The nanobody covers a patch of a glyoxalase-like domain protein from Rhodobacterales where strands and loops meet a short helix. All structures and outcomes here are computed rather than measured, with each effect coming from a comparison of predicted interfaces.

Target: MARITGIDGIFLRAHGPDALTGWYRRHPGVVPSRPGPQHQEAGPTAVSVFAEDDAYWPADRHWMLNLRTDDIDGLLAHLSAAGIEARTDPAWDAQGIGRFARIHDPEGTPIELREPPAA

Starting nanobody, numbered sequentially along the chain: QVQLVESGGGLVQAGGSLRLSCAASGSTSRIVGMGWYRQAPGKQRELVAVIMRGGFAFYADSVEGRSTISSDNAKNTVYLQLSSLKPEDTAVYYCNAAVGASEDEGPGKVYWGQGTQVTVSS

The predicted pose of the binder on its target:
């Protein structure tokens, strides 16, 4: 039986596509420095559907990226050094499913960062 | 402020099923996830399942295939369906809710219920 084996790409609209591409390359690191596809490490991917007016992120964005990291403290230190504000909350981290942070790209688009619990 | 009321515990024979409920009230709009945990006598409290806002769920390995966590957003209630119960599932089961920070209530906080006893007899 045919099946979907994964998410192959994410496409964003931007006011400044070149600047935004460079930002994603430098800071979360999801755009590769060289042309070509980024190879992802194996891991589960959540696909969740929220009500259109749910307040988990601003309703004027139809979807929100959740990005997996192996070292959220190191990533937050890099972001802080680059002047990128990150929001954290002890309650987000207290349920045993990982550590979380929220940032925004330069055009105001929210991004959730998660370090899964150690295996 | 969030209050959690657990129900549905009790005595059940091995191989049986139970459905635990956790109803949240108060400032529920900032709940980002709700979870079930259990503590057997003499053991540390352990994760059973968590359901995130948006319906995404995580399960501990020990109950995978034997449990389902679900939510009813209209009632602010989370359910844990336990099946194929074994005597080693005997524990006090606790619900929690993670509530994000707000200007009015300060940093985020986790609220816990009082627990409901599940006893599985052989």
């Amino acid at each position: 039986m045919a099946r979907i084996t994964g998410i192959d790409g994410i496409f964003l609209r931007a006011h400044g596509p070149d600047a935004l591409t460079g930002w994603y390359r430098r800071h979360p690191g999801v755009v590769p420095s060289r042309p070509g596809p980024q190879h992802q490490e194996a891991g589960p991917t959540a696909v969740s559907v929220f009500a259109e007016d749910d307040a988990y992120w601003p309703a004027d964005r139809h979807w929100m990226l959740n990005l997996r990291t192996d070292d959220i403290d190191g990533l937050l230190a890099h972001l802080s050094a680059a002047g990128i504000e990150a929001r954290t909350d002890p309650a987000w981290d207290a349920q045993g499913i990982g550590r979380f942070a929220r940032i925004h790209d330069p055009e105001g688009t929210p991004i959730e960062l998660r370090e899964p619990p150690a295996a | 402020q969030v209050q959690l009321v657990e129900s549905g515990g009790g005595l059940v024979q091995a191989g049986g099923s139970l459905r635990l409920s956790c109803a949240a009230s108060g400032s529920t709009s900032r709940i980002v996830g709700m979870g079930w945990y259990r503590q057997a006598p003499g053991k540390q409290r352990e994760l059973v399942a968590v359901i995130m806002r948006g319906g995404f769920a995580f399960y501990a390995d020990s109950v995978e295939g034997r449990s389902t966590i679900s939510s009813d957003n209209a009632k602010n209630t989370v359910y844990l369906q336990l099946s194929s119960l074994k005597p080693e599932d005997t524990a006090v089961y606790y619900c929690n809710a993670a509530v994000g920070a707000s200007e009015d209530e300060g940093p985020g906080k986790v609220y816990w219920g009082q627990g409901t006893q599940v006893t599985v007899s052989s």

At the start, binder Gly33, Tyr37 and Asn96 hydrogen-bond to target Gln95. CDR2 lies across target Phe50, Tyr56 and Ile97, while CDR3 reaches target Asp89. Each trial modifies the parent sequence, meaning the best design so far.

## Trial 1: V32M, F58M, G108K

Together, V32M, F58M and G108K are predicted to weaken binding greatly. In the parent, binder Val32 rests on target Tyr56, binder Phe58 covers target Ile97 and Arg114, and the binder's Gly108 backbone bonds to target Asp89. The variant has no reliable modelled pose, so contacts cannot explain the loss.

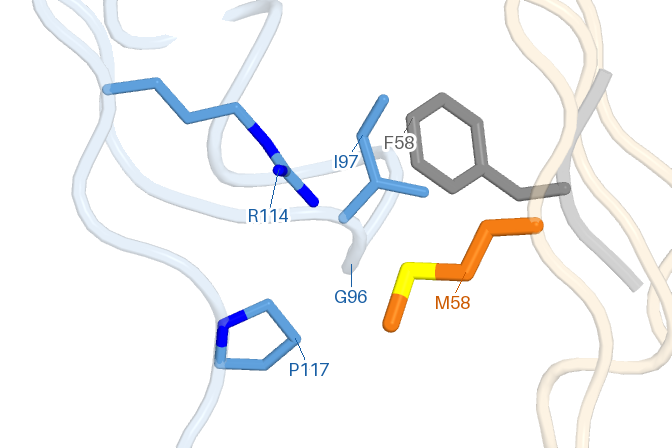
F58M near target Ile97 and Arg114, with the old side chain gray, the new one orange and target residues blue. Here and below, any dashes link polar atoms that lie close in one sampled model; the description keeps to bonds found in a majority of the models.

## Trial 2: V32F, V99E, V110T

With V32F, V99E and V110T, the nanobody is predicted to bind far worse. Binder Val32 contacts target Tyr56 in the parent, and target Ala91 meets binder Val110 and, faintly, Val99. The new placement is too uncertain to interpret.

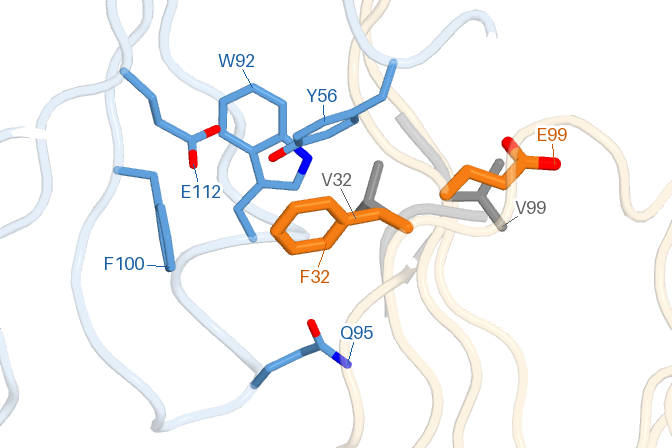
V32F and V99E with target Tyr56, Trp92 and Gln95.

## Trial 3: G35N, V50Y, F58L

The predicted effect of G35N, V50Y and F58L is strongly negative. All three positions lie by target Gln95 or Ile97. Larger residues at 35 and 50 might crowd that loop, but without a dependable pose this is a guess.

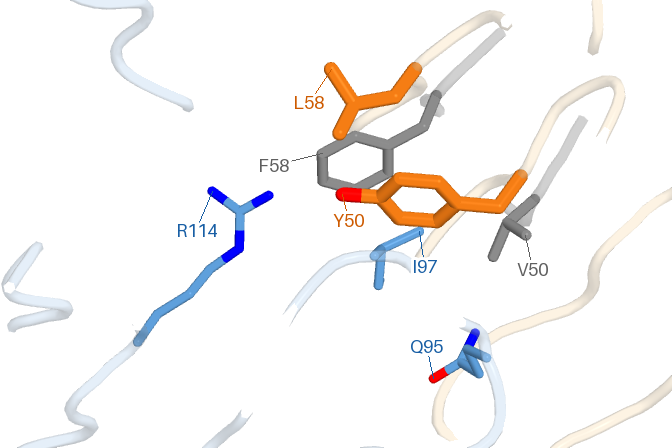
V50Y and F58L beside target Gln95, Ile97 and Arg114.

## Trial 4: A101T

A101T is predicted to strengthen binding and joins the parent sequence. This CDR3 alanine bonds to target Asp89 through its backbone alone. Threonine keeps that bond and adds one from its hydroxyl, a natural partner for a carboxylate.

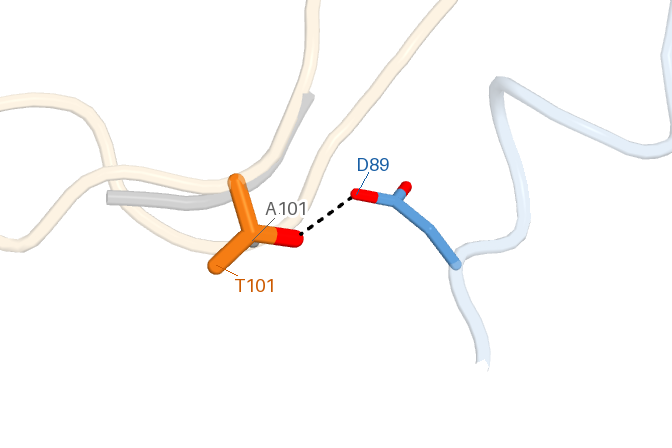
A101T next to target Asp89.

## Trial 5: F56W

F56W has a positive predicted effect and is carried forward. In CDR2, phenylalanine contacts target Ala46, whereas tryptophan also reaches target Arg114. The broader ring plausibly offers the arginine more surface to lie against. Binder Leu47 also gains contact with target Gly96.

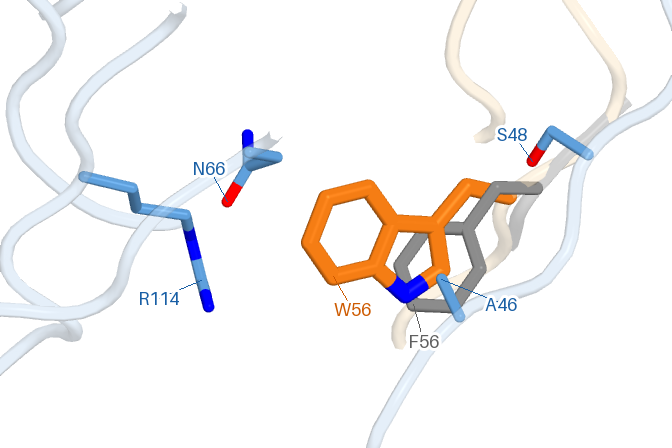
F56W among target Ala46, Asn66 and Arg114.

## Trial 6: M52R, A97K, K109Q

The variant with M52R, A97K and K109Q is predicted to bind better, and becomes the parent sequence. Binder Met52 in CDR2 sits against target Ile97 and Phe100. Arginine keeps the Phe100 contact and hydrogen-bonds to target Tyr56 and the Trp92 backbone, using both its hydrocarbon stem and its polar tip. Binder Val32 switches from target Tyr56 to Trp92.

Binder positions 97 and 109 only graze the target before and after, though this trial cannot separate the three substitutions.

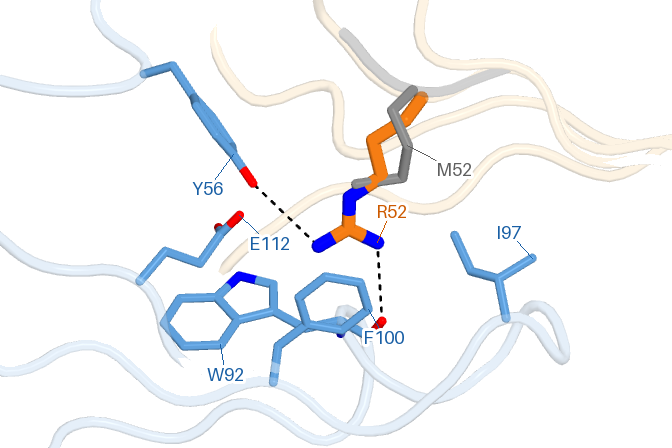
M52R with target Tyr56, Trp92 and Phe100.

## Trial 7: G108L

G108L is predicted to weaken binding sharply. Glycine here hardly meets the target, while leucine presses against target Asp89 and Trp92. However, binder Thr101 loses its backbone bonds to target Arg87 and Asp89, and binder Arg52 its bond to Trp92. The bulk probably displaces CDR3.

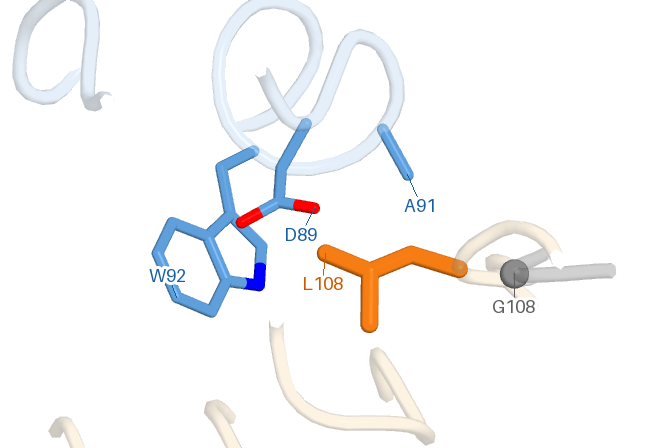
G108L near target Asp89, Ala91 and Trp92.

## Trial 8: N96R

For N96R, the predicted effect is large and negative. Binder Asn96 hydrogen-bonds to target Gln95, but the longer arginine bonds to the target's Ala94 backbone instead. Gln95 also loses its bond with binder Gly33 and its packing with binder Tyr37, suggesting that arginine disrupts a closely fitted pocket.

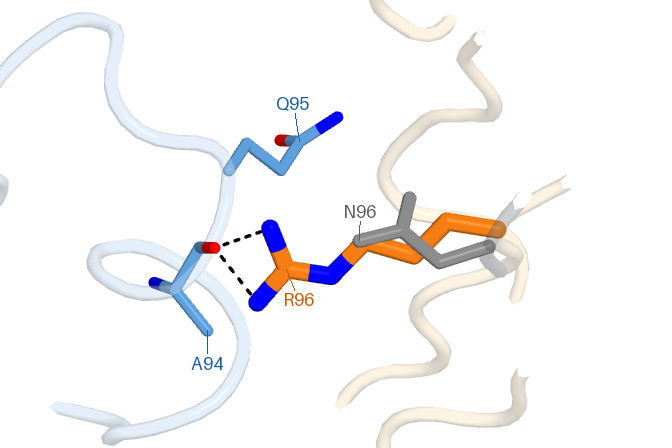
N96R beside target Ala94 and Gln95.

## Trial 9: R53I, G55P, Q109L

Combining R53I, G55P and Q109L gives a design predicted to bind much worse. Binder Arg53 lies on target Phe50 and Tyr56 and forms a salt bridge with Asp54, whereas isoleucine retains only Tyr56. Binder Pro55 meets target Val49 and Phe50, and binder Leu109 stays peripheral. Either the lost polar contact or proline's constraint on the CDR2 turn could be responsible.

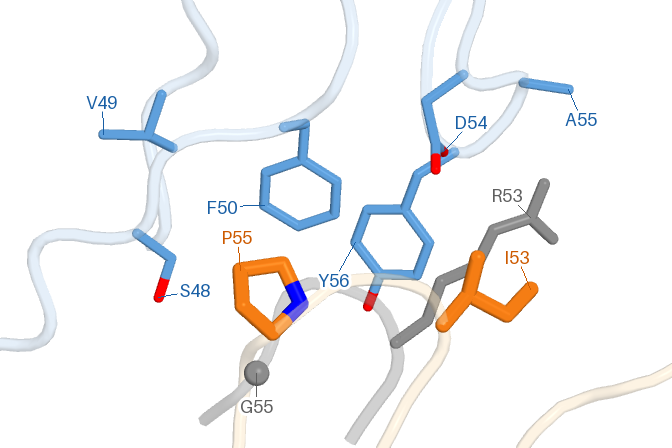
R53I and G55P with target Val49, Phe50, Asp54 and Tyr56.

## Trial 10: R52M

The reversion R52M is predicted to weaken binding greatly. Methionine returns to target Ile97, giving up the contact with target Phe100 and the hydrogen bonds to Tyr56 and Trp92. This isolates binder Arg52 and supports it as the main source of the gain in trial 6.

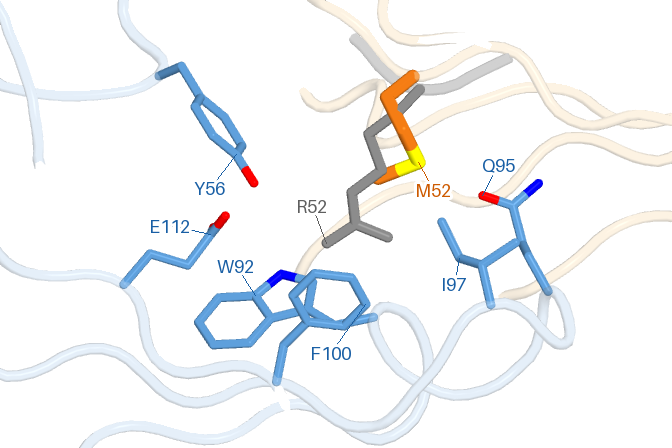
R52M among target Tyr56, Trp92, Ile97 and Phe100.

## Trial 11: V50I, R53K, V99A

V50I, R53K and V99A together have a negative predicted effect. Each position keeps its contacts, including the salt bridge to target Asp54, so the cause is unclear. Small shifts may matter, since binder Leu47 leaves target Gly96 and binder Thr101 loses its bond to target Arg87.

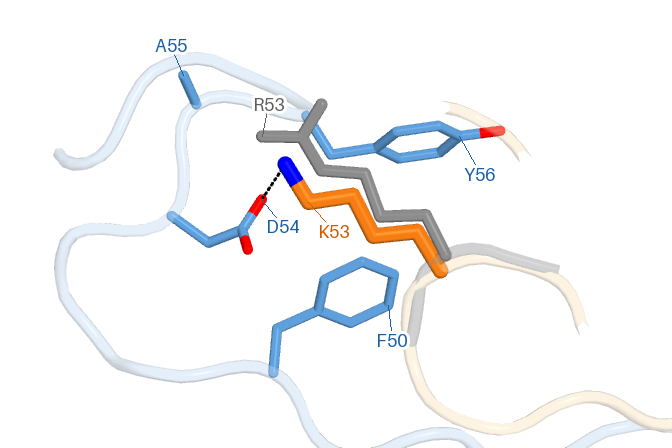
R53K near target Phe50, Asp54 and Tyr56.

## Trial 12: G54L, W56F, A98L

With G54L, W56F and A98L, the design is predicted to bind far worse. Both leucines add contacts, binder Leu54 with target Phe100 and Arg114, and binder Leu98 with target Ala91 and Trp92. Yet the pose moves, binder residue 56 loses target Asn66 and Arg114, and binder Thr101 loses its backbone bonds. The leucines may be too large for the original fit.

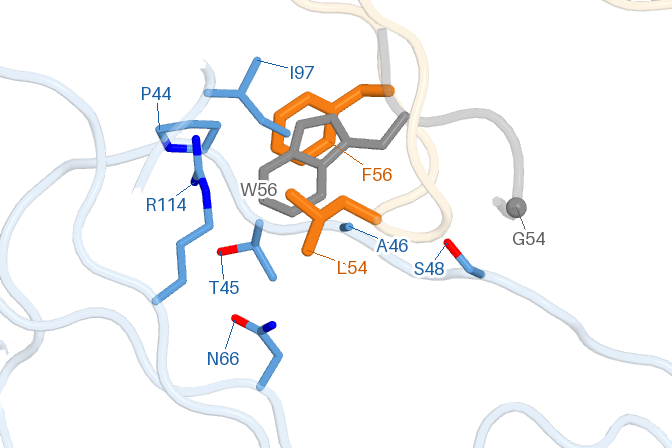
G54L and W56F near target Ala46, Ser48 and Arg114, with the old binder laid onto the new pose.

## Trial 13: R53Q

R53Q leaves predicted binding about the same, so the parent sequence stays. Glutamine still covers target Phe50 and Tyr56, and replaces the salt bridge to Asp54 with a hydrogen bond, so the charge appears dispensable. Elsewhere, binder Thr101 loses its bonds, perhaps offset by a new one from the binder's Gly100 backbone to target Trp92.

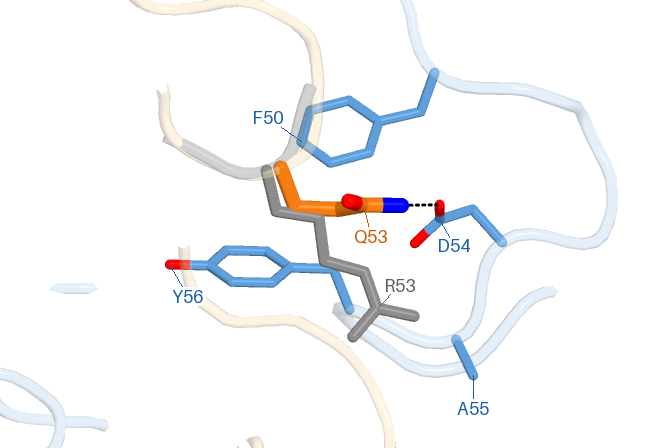
R53Q beside target Phe50, Asp54 and Tyr56.

## Trial 14: T101A

The predicted effect of T101A is neutral, and threonine stays. Alanine keeps the backbone bond to target Asp89 but lacks the hydroxyl bond and the link to target Arg87. The advantage seen in trial 4 therefore seems to depend on the surrounding sequence.

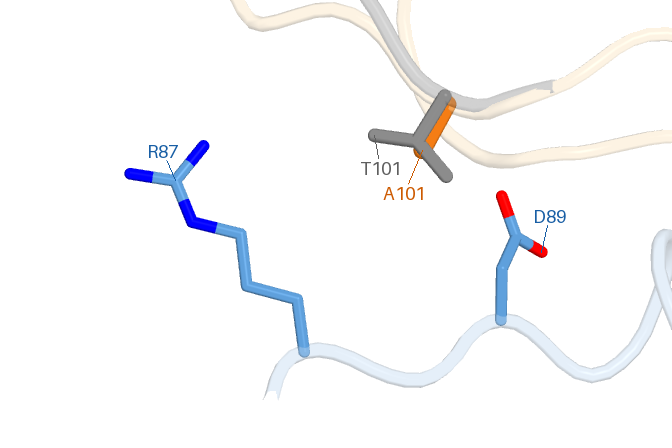
T101A with target Arg87 and Asp89.

## Trial 15: G33V, G54S, T101R

G33V, G54S and T101R are jointly predicted to weaken binding severely. Binder Ser54 gains a bond to target Ser48, and binder Arg101 one to target Thr88. However, the nanobody shifts, and binder residues 33 and 37 both lose their bonds to target Gln95. Valine may crowd that site, though its effect is not isolated.

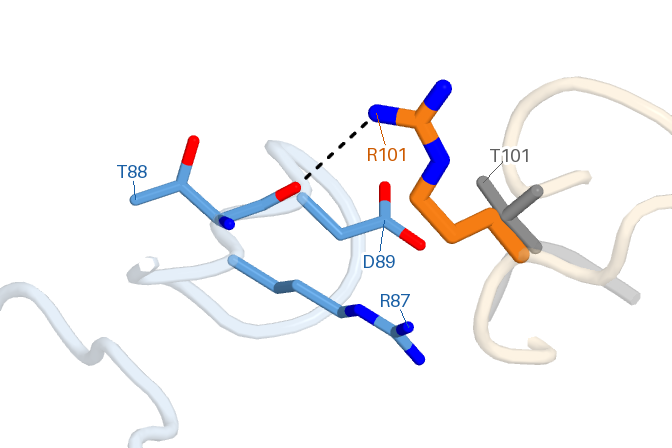
T101R near target Arg87, Thr88 and Asp89.

## Trial 16: V99I

V99I makes essentially no difference to predicted binding and is not kept. Either residue at this CDR3 position merely brushes target Ala91, so the extra methyl group presumably has little to engage.

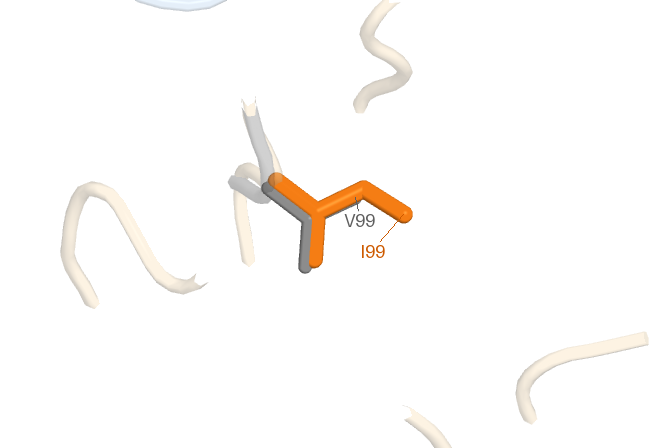
V99I, with no target residue close enough to draw.

## What the predictions favor

The best design comes from trial 6. It carries M52R, F56W, A97K, A101T and K109Q, has a confidently modelled interface, and is predicted to bind far better than the start.

Final nanobody: QVQLVESGGGLVQAGGSLRLSCAASGSTSRIVGMGWYRQAPGKQRELVAVIRRGGWAFYADSVEGRSTISSDNAKNTVYLQLSSLKPEDTAVYYCNKAVGTSEDEGPGQVYWGQGTQVTVSS

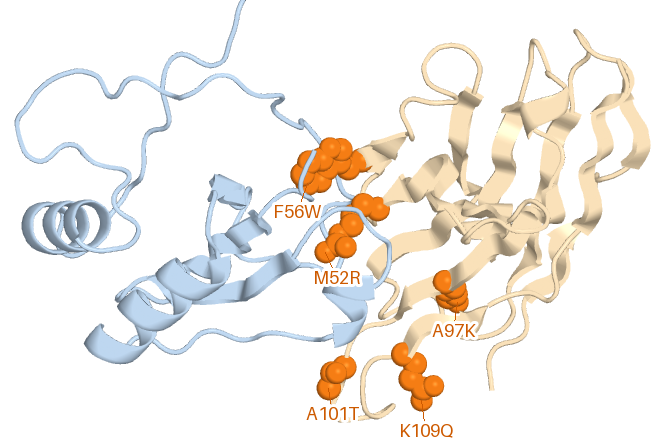
The final complex, with the target pale blue, the binder pale orange and the changed side chains as orange spheres.

The predictions favor a snug fit around target Gln95, supplied by binder Gly33, Tyr37, Val50, Asn96 and Ala98, with binder Phe58 covering nearby target Ile97. In CDR2, they favor arginine at 52 to bond with target Tyr56 and Trp92, and tryptophan at 56 to reach target Arg114. Binder position 53 suits a long polar side chain, arginine or glutamine, that covers the target's aromatic rings while reaching its Asp54. In CDR3, either threonine or alanine at 101 maintains a backbone bond to target Asp89.

The clearest things to avoid in the binder are methionine at 52, arginine at 96 and leucine at 108. Larger residues at 33, 50, 54 and 98 are also suspect, although tested only in combinations. New contacts repeatedly come with weaker predicted binding when they displace the hydrogen bonds around target Gln95 and Trp92.